# Fitting an antibody to PQQ synthesis protein D

How do you grip a surface where acids sit right beside aromatic rings? Carboxylates need hydrogen-bond partners to replace the water they lose on burial, while rings favor close, nonpolar company. Our site on coenzyme PQQ synthesis protein D presents both, and our binder is an antibody Fv.

Target: METINRAIANPSVVLREEFDDWALLFDPDTGEVYGLNPIGVFIWKRLDGRHTVEDIYNELISQFDRVPEKSIDHINNFVSDLTKRGLAGQEV

Starting design: VH: EVQLVESGAEVKKPGSSVKVSCKASGYTFSDYSMHWVRQAPGQGLEWMGGIGALSGKIYYAQKFQGRVTITADESTSTAYMELSSLRSEDTAVYYCARTESRESPGMDVWGQGTTVTVSS VL: QSALTQPASVSGSLGQSVTISCTGTSSGIRVIPFVSWYQQHPGKAPNLMIYETDRQSGVSNRFSGSKSGNTASLTISGLQAEDEADYYCSSLILGKGIVFGGGTKLTVL

Folding the sequences together gives this model.
Amino acid sequence: METINRAIANPSVVLREEFDDWALLFDPDTGEVYGLNPIGVFIWKRLDGRHTVEDIYNELISQFDRVPEKSIDHINNFVSDLTKRGLAGQEV
Amino acid sequence: EVQLVESGAEVKKPGSSVKVSCKASGYTFSDYSMHWVRQAPGQGLEWMGGIGALSGKIYYAQKFQGRVTITADESTSTAYMELSSLRSEDTAVYYCARTESRESPGMDVWGQGTTVTVSS
Amino acid sequence: QSALTQPASVSGSLGQSVTISCTGTSSGIRVIPFVSWYQQHPGKAPNLMIYETDRQSGVSNRFSGSKSGNTASLTISGLQAEDEADYYCSSLILGKGIVFGGGTKLTVL
Repeated sequence: METINRAIANPSVVLREEFDDWALLFDPDTGEVYGLNPIGVFIWKRLDGRHTVEDIYNELISQFDRVPEKSIDHINNFVSDLTKRGLAGQEV
Repeated sequence: EVQLVESGAEVKKPGSSVKVSCKASGYTFSDYSMHWVRQAPGQGLEWMGGIGALSGKIYYAQKFQGRVTITADESTSTAYMELSSLRSEDTAVYYCARTESRESPGMDVWGQGTTVTVSS
Repeated sequence: QSALTQPASVSGSLGQSVTISCTGTSSGIRVIPFVSWYQQHPGKAPNLMIYETDRQSGVSNRFSGSKSGNTASLTISGLQAEDEADYYCSSLILGKGIVFGGGTKLTVL
């Protein structure tokens, strides 16, 4: 799995929190809706071109208890999936 | 063991209010969101609103906005739902149900239900 | 009208399989997020059976959940008399929070 550091959320994609940080991403270009759990929302809000995956992980463990040992891999996979869907990218 | 125990059945007149309680036990109350769901006789389930464990915010379904008040008392592990300006259409069973705050929005534990009957 | 459409009823014979559908309406739903399935016997509270594809503790492996596009499905194999109940799906719907489907009555013949 390739590491995608300092990813940037697509600015045209809309985040809408529906209940207690359970949220939906709306992609106006495709009309599709994607679900984000609270950890996904946390990661999404840090896709600003300034956070590495390690930065996100360190913030995650500082704000949440019982974070799994392999959370870096899960963050990488999540960001990679967002990029493949056109919901995030990298600065060039 | 995890339990949600609701207050007893109520018979109410139109125009009055009802407040249903839901006492939680067997888990850390603040780790779970609490929801209220009603079911009119012979009808389906209808989400009314809930309190989010992560944010502490209260969410109301649009249909009930302005008539329902949801609160909780962490010191007694008890959630409350108050429905005002009761009509005959509010006759239903009112359930409390919890969701885990981070991993699943499924309502994994339900109260037994509180029957509220609104009649003249 | 609910944003999640279920058939009003389905039926199947003992030992057979049935599938109950839950479809997001056209109000922008292309994928149904965070689907849960509940079983409700008469006079009882609903019981969470499946979240997405994960069966809850104590739920028989005869129950399985799947999704394709804007449709989620609950499949019950090896039908037994006690499976006769009402079944509800739920999801998170844009602008509406938590929404339940209209419910499906399963009759075991």

Every structure here is computed rather than measured, as is every verdict on whether a swap helps, hurts or leaves binding alone. Residues are numbered sequentially along each chain, without an antibody numbering scheme.

## The light chain at target E18 and W22

We begin in CDR-L3 with light-chain G97L. The glycine hydrogen-bonds to target E18 through its backbone. Predicted binding is about unchanged. Leucine keeps that bond and rests against E18, while light-chain I98 gains contact with target F19, but the extra packing apparently adds little.

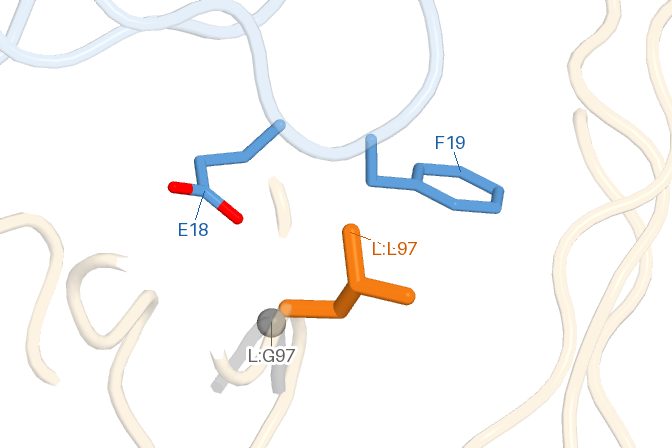
Light-chain G97L near target E18 and F19, with the old side chain gray, the new one orange and target residues blue. Throughout, dashed lines are the polar contacts of just the one model drawn; a bond that most other predictions lack is treated as absent in the text.

What about an acid at that same backbone contact, light-chain G97D? This variant scores level with the start. The bond survives, and aspartate touches target F19 and hydrogen-bonds to its backbone, with light-chain I98 again meeting F19. Repulsion from nearby target E18 may offset those gains.

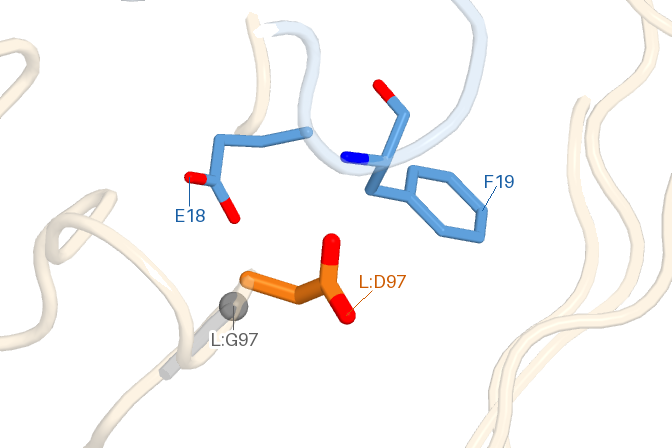
Light-chain G97D beside target E18 and F19.

In CDR-L1, light-chain F34G removes a ring that lies against target W22, G35 and L36. The swap is predicted to diminish binding. Glycine makes no lasting contact, so the lost nonpolar packing is the likely cost.

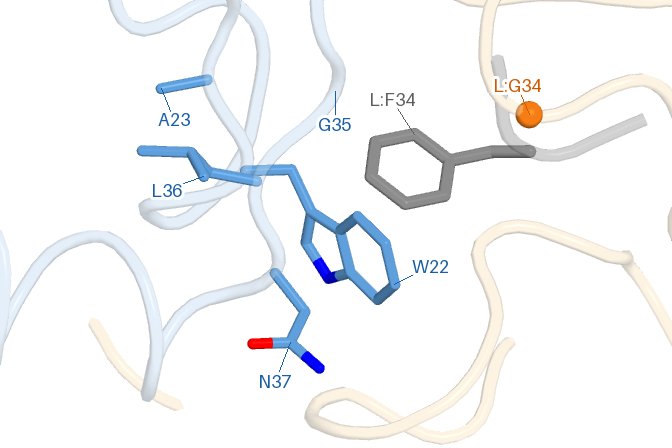
Light-chain F34G with target W22, G35 and L36.

## The heavy chain around target D20 and F64

Still working from the start, we pair heavy-chain S33D with light-chain G97D. The serine touches target F19 and hydrogen-bonds to D20, and the glycine bonds to target E18. The pair is expected to bind about as well as the start. The heavy-chain aspartate sits against target D20 despite their like charges, the light-chain aspartate repeats its earlier contacts, and heavy-chain R102 gains a backbone bond to target N37. New contacts may balance the repulsion.

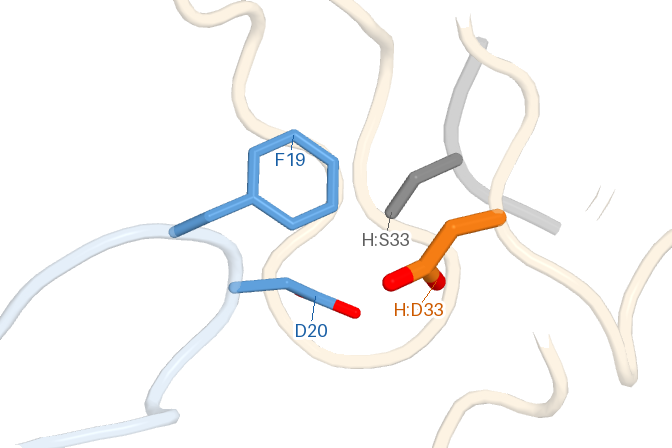
Heavy-chain S33D next to target F19 and D20.

Heavy-chain R102D reverses a charge in CDR-H3. The arginine leans on target F64 and holds D65 through both a salt bridge and a hydrogen bond to its backbone. This variant is expected to be a weaker binder. Aspartate only grazes target W22, P38 and R66, and is probably too short and too negative to replace those interactions.

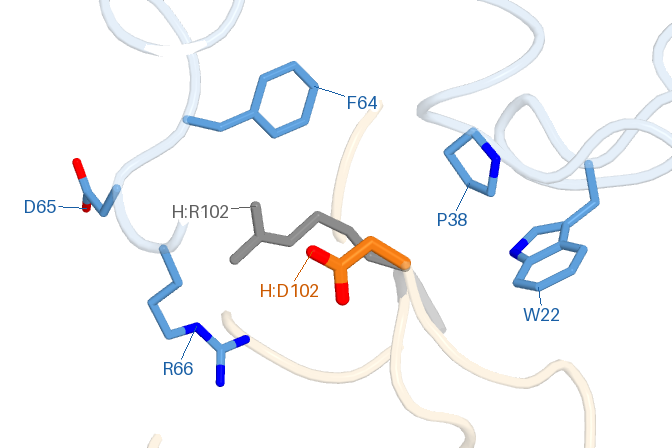
Heavy-chain R102D among target W22, P38, F64, D65 and R66.

Heavy-chain R102F instead offers a ring where arginine meets target F64 and D65. Predicted binding holds steady. Phenylalanine settles against target I39, V67 and P68, and its backbone bonds to N37. The salt bridge therefore seems replaceable, given other contacts.

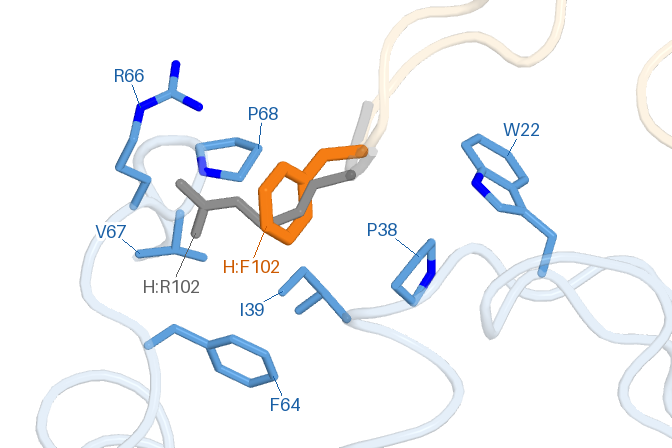
Heavy-chain R102F with target I39, F64, V67 and P68.

In CDR-H2, heavy-chain G52K puts a long side chain on a residue that just brushes target F19 and D20. The variant scores below the start. Its placement on the target is uncertain, so contacts cannot explain the result, though lysine may crowd the loop that cradles D20.

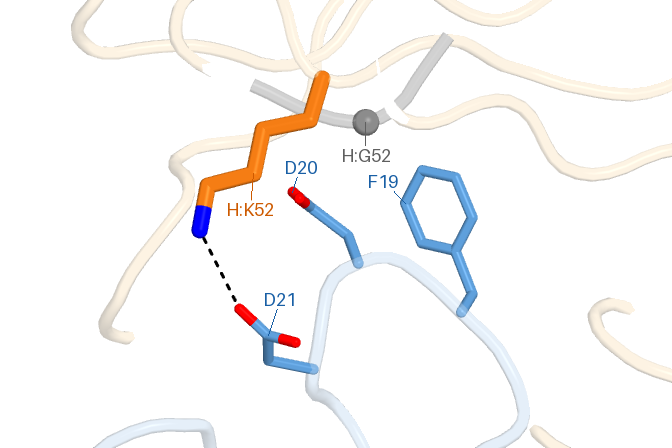
Heavy-chain G52K near target F19, D20 and D21.

Now we combine heavy-chain L54F and light-chain R30T. The leucine touches target D20 and P38 and bonds to D20 through its backbone, while the arginine lies against target E32. The prediction hardly moves. Phenylalanine keeps the bond but shifts its packing to target D21 and F64, and heavy-chain Y59 picks up target E17. Threonine only skims target G31 through V33. Both swaps may be neutral, or they may cancel.

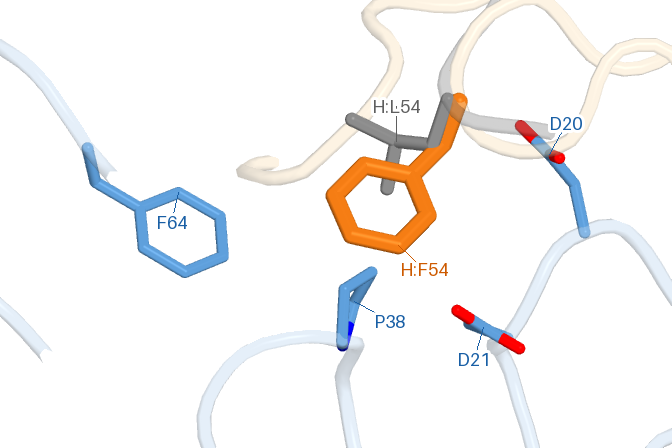
Heavy-chain L54F with target D20, D21, P38 and F64.

## CDR-H3 and CDR-L1 around target W22

Heavy-chain S101G trims a residue whose backbone hydrogen-bonds to target W22. It scores about the same as the start, which remains the best design so far. Glycine makes the same bond, suggesting that the serine side chain contributes little.

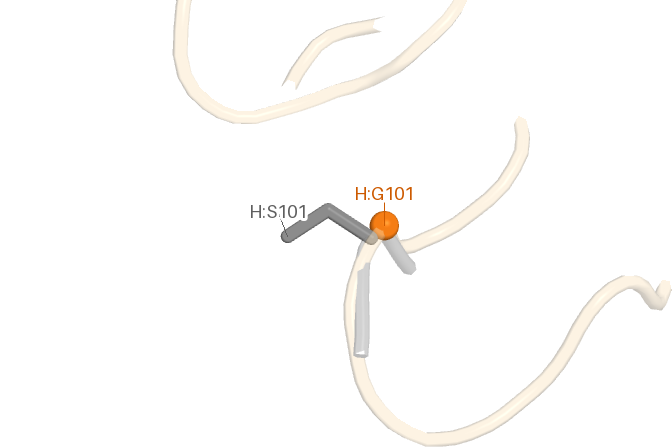
Heavy-chain S101G, with no target residue close enough to be drawn.

Next come heavy-chain R102I and light-chain P33A together. The arginine engages target F64 and D65, and the proline rests on target L24. The pair is predicted to boost binding, and we carry both forward. Isoleucine nestles against target I39 and F64, while alanine scarcely reaches L24 and G35. Light-chain I29 gains contact with target F26, and heavy-chain S33 loses its bond to target D20. A branched hydrocarbon plausibly suits the I39 and F64 patch, but neither swap is tested alone, so neither can claim the credit.

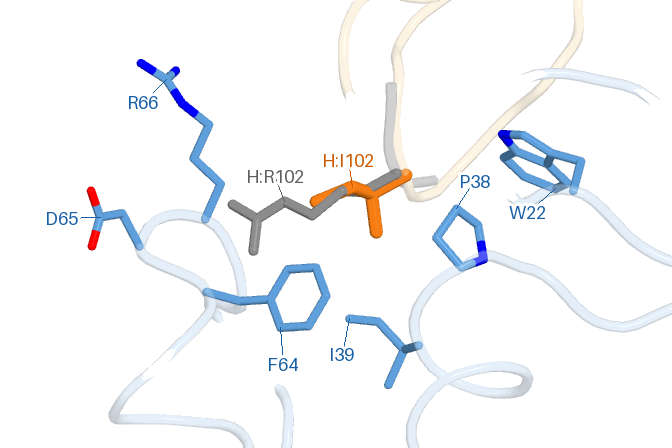
Heavy-chain R102I facing target I39, F64 and D65.

To this design we add heavy-chain S33V and heavy-chain S104W. The first serine contacts target F19, and the second lightly touches target W22. The result is expected to be a much weaker binder, and no reliable binding arrangement emerges. Added bulk may obstruct the fit, though we cannot say at which position.

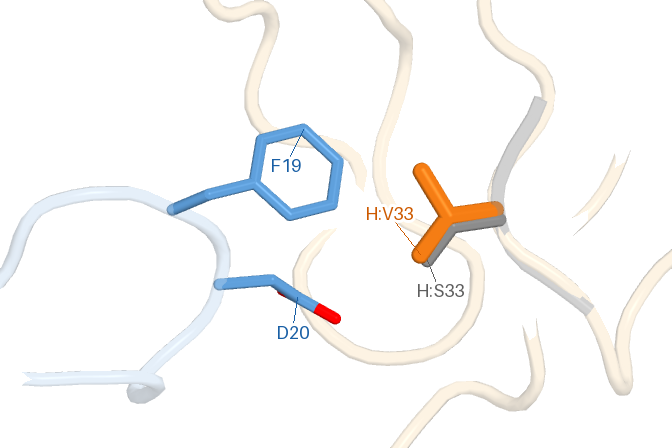
Heavy-chain S33V near target F19 and D20, with the variant laid onto the earlier design's pose.

Light-chain I29G removes a side chain that sits against target F26 and V33. This variant scores above the best design so far, so the swap stays. Glycine makes only glancing contact with target T30, G31 and E32, which does not explain the gain. Perhaps a more flexible CDR-L1 settles more comfortably.

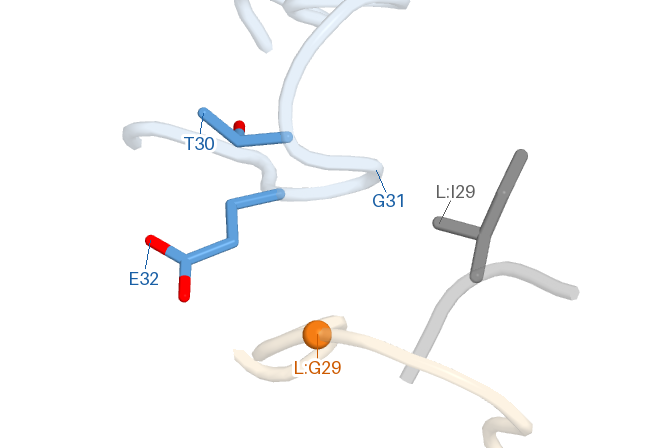
Light-chain I29G near target T30, G31 and E32, with the old binder laid onto the new pose.

Heavy-chain P105L replaces a proline that lies on target W22. The variant is expected to be a stronger binder, and we keep this swap too. Leucine maintains the W22 contact, and light-chain F34 now reaches target N37. A longer, more adaptable hydrocarbon may fit the indole ring better, or releasing proline's backbone constraint may help.

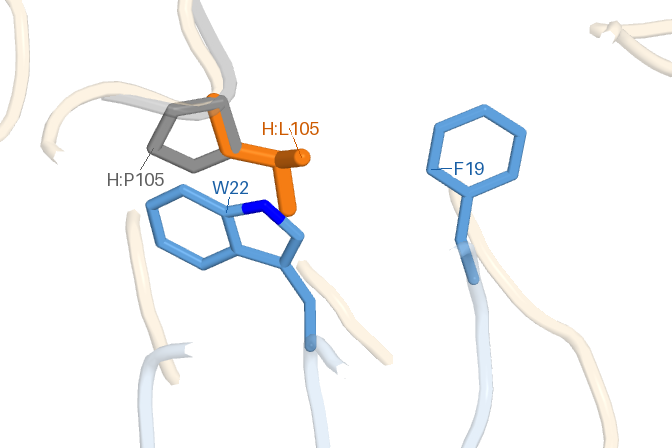
Heavy-chain P105L beside target F19 and W22.

We then introduce two hydroxyls with heavy-chain I102T and light-chain G97S. The isoleucine contacts target I39 and F64, and the glycine has its backbone bond to target E18. Predicted binding is similar, and neither swap is kept. Threonine moves onto target P38, while serine retains the E18 bond and adds another to that residue's backbone. That bond might compensate for lost nonpolar contact.

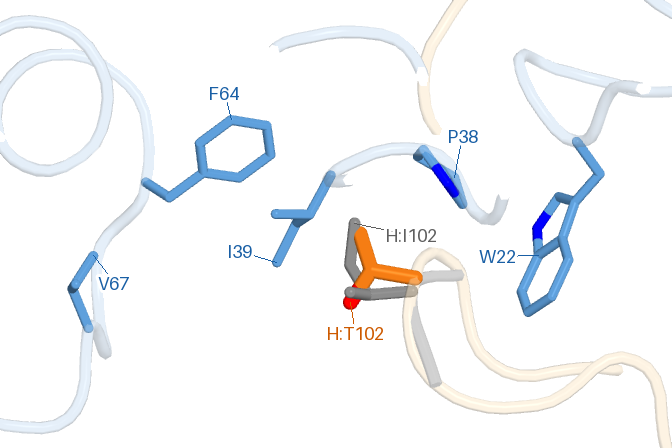
Heavy-chain I102T among target P38, I39 and F64.

## Framework and loops beside target F19 and W22

Light-chain Y51T shrinks a framework residue at the very edge of target W22. It scores on a par with the best design so far, which we retain. Threonine has no persistent contact, and the tyrosine probably has little to lose.

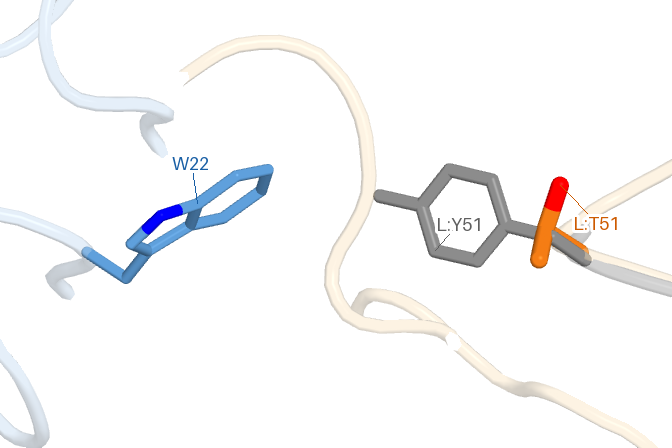
Light-chain Y51T near target W22.

Heavy-chain T99Y enlarges a CDR-H3 residue in faint contact with target F19. This swap is predicted to diminish binding sharply. Tyrosine presses on target F19 and D20 and hydrogen-bonds to D20, and heavy-chain S33 regains its own D20 bond. But packing is lost between heavy-chain S33 and target F19, heavy-chain L54 and target D20, and heavy-chain I102 and target F64. The ring seems to win its contacts by displacing its neighbors.

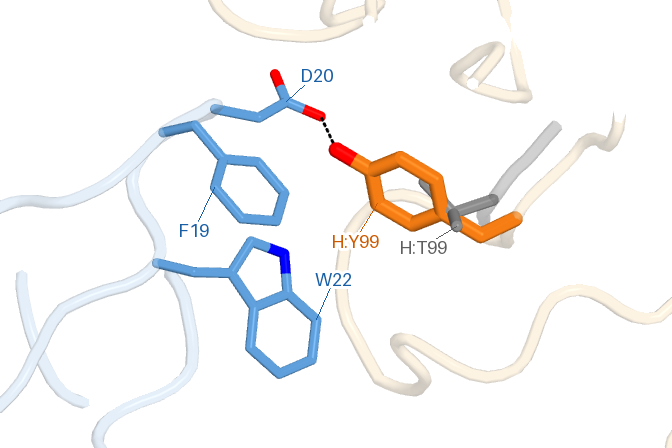
Heavy-chain T99Y with target F19, D20 and W22.

Light-chain F34I substitutes a branched hydrocarbon for the ring that now spans target W22, G35, L36 and N37. The variant scores far below the best design so far. Isoleucine finds no stable contact, and the antibody is modelled in a different pose. Taken with the glycine variant, this suggests that the ring's shape and reach matter beyond simple hydrophobicity.

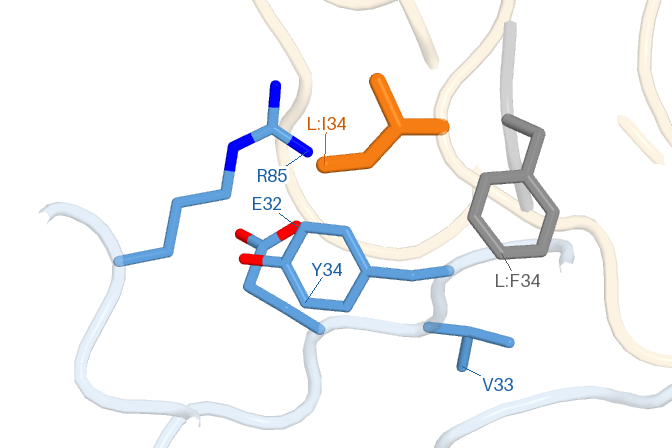
Light-chain F34I near target E32, V33, Y34 and R85, with the old binder laid onto the new pose.

## The whole interface

The best design overall carries heavy-chain R102I and P105L with light-chain I29G and P33A. It is expected to be a much stronger binder than the start, and its interface is modelled with confidence.

Final design: VH: EVQLVESGAEVKKPGSSVKVSCKASGYTFSDYSMHWVRQAPGQGLEWMGGIGALSGKIYYAQKFQGRVTITADESTSTAYMELSSLRSEDTAVYYCARTESIESLGMDVWGQGTTVTVSS VL: QSALTQPASVSGSLGQSVTISCTGTSSGGRVIAFVSWYQQHPGKAPNLMIYETDRQSGVSNRFSGSKSGNTASLTISGLQAEDEADYYCSSLILGKGIVFGGGTKLTVL

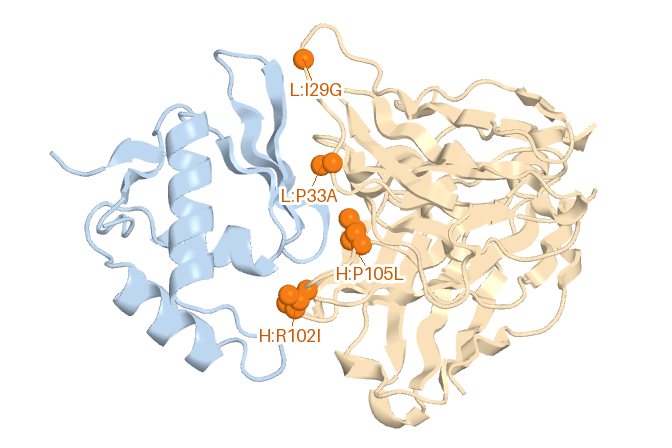
The final complex, with the target pale blue, the binder pale orange and side chains that differ from the start as orange spheres.

So what does this target want? At its acids, the predictions favor neutral hydrogen-bond partners, largely backbone. Heavy-chain A53, L54 and S55 hold target D20, and light-chain G95, K96 and G97 hold target E18. No side chain tried at light-chain 97 brings a clear benefit.

At its rings, they favor well-fitted packing. Heavy-chain S33, H35, W47 and Y59 surround target F19. Target W22 is best served by an aromatic ring at light-chain 34 and leucine at heavy-chain 105, alongside light-chain L92. Heavy-chain 102 tolerates several side chains that pack near target I39 and F64, and the favored combination has isoleucine there, alanine at light-chain 33 and glycine at light-chain 29.

The predictions argue against removing the light-chain F34 ring, placing aspartate at heavy-chain 102, or enlarging heavy-chain 33 and 104 together. They also favor keeping heavy-chain 52 and 99 small, probably to leave room for target F19 and D20.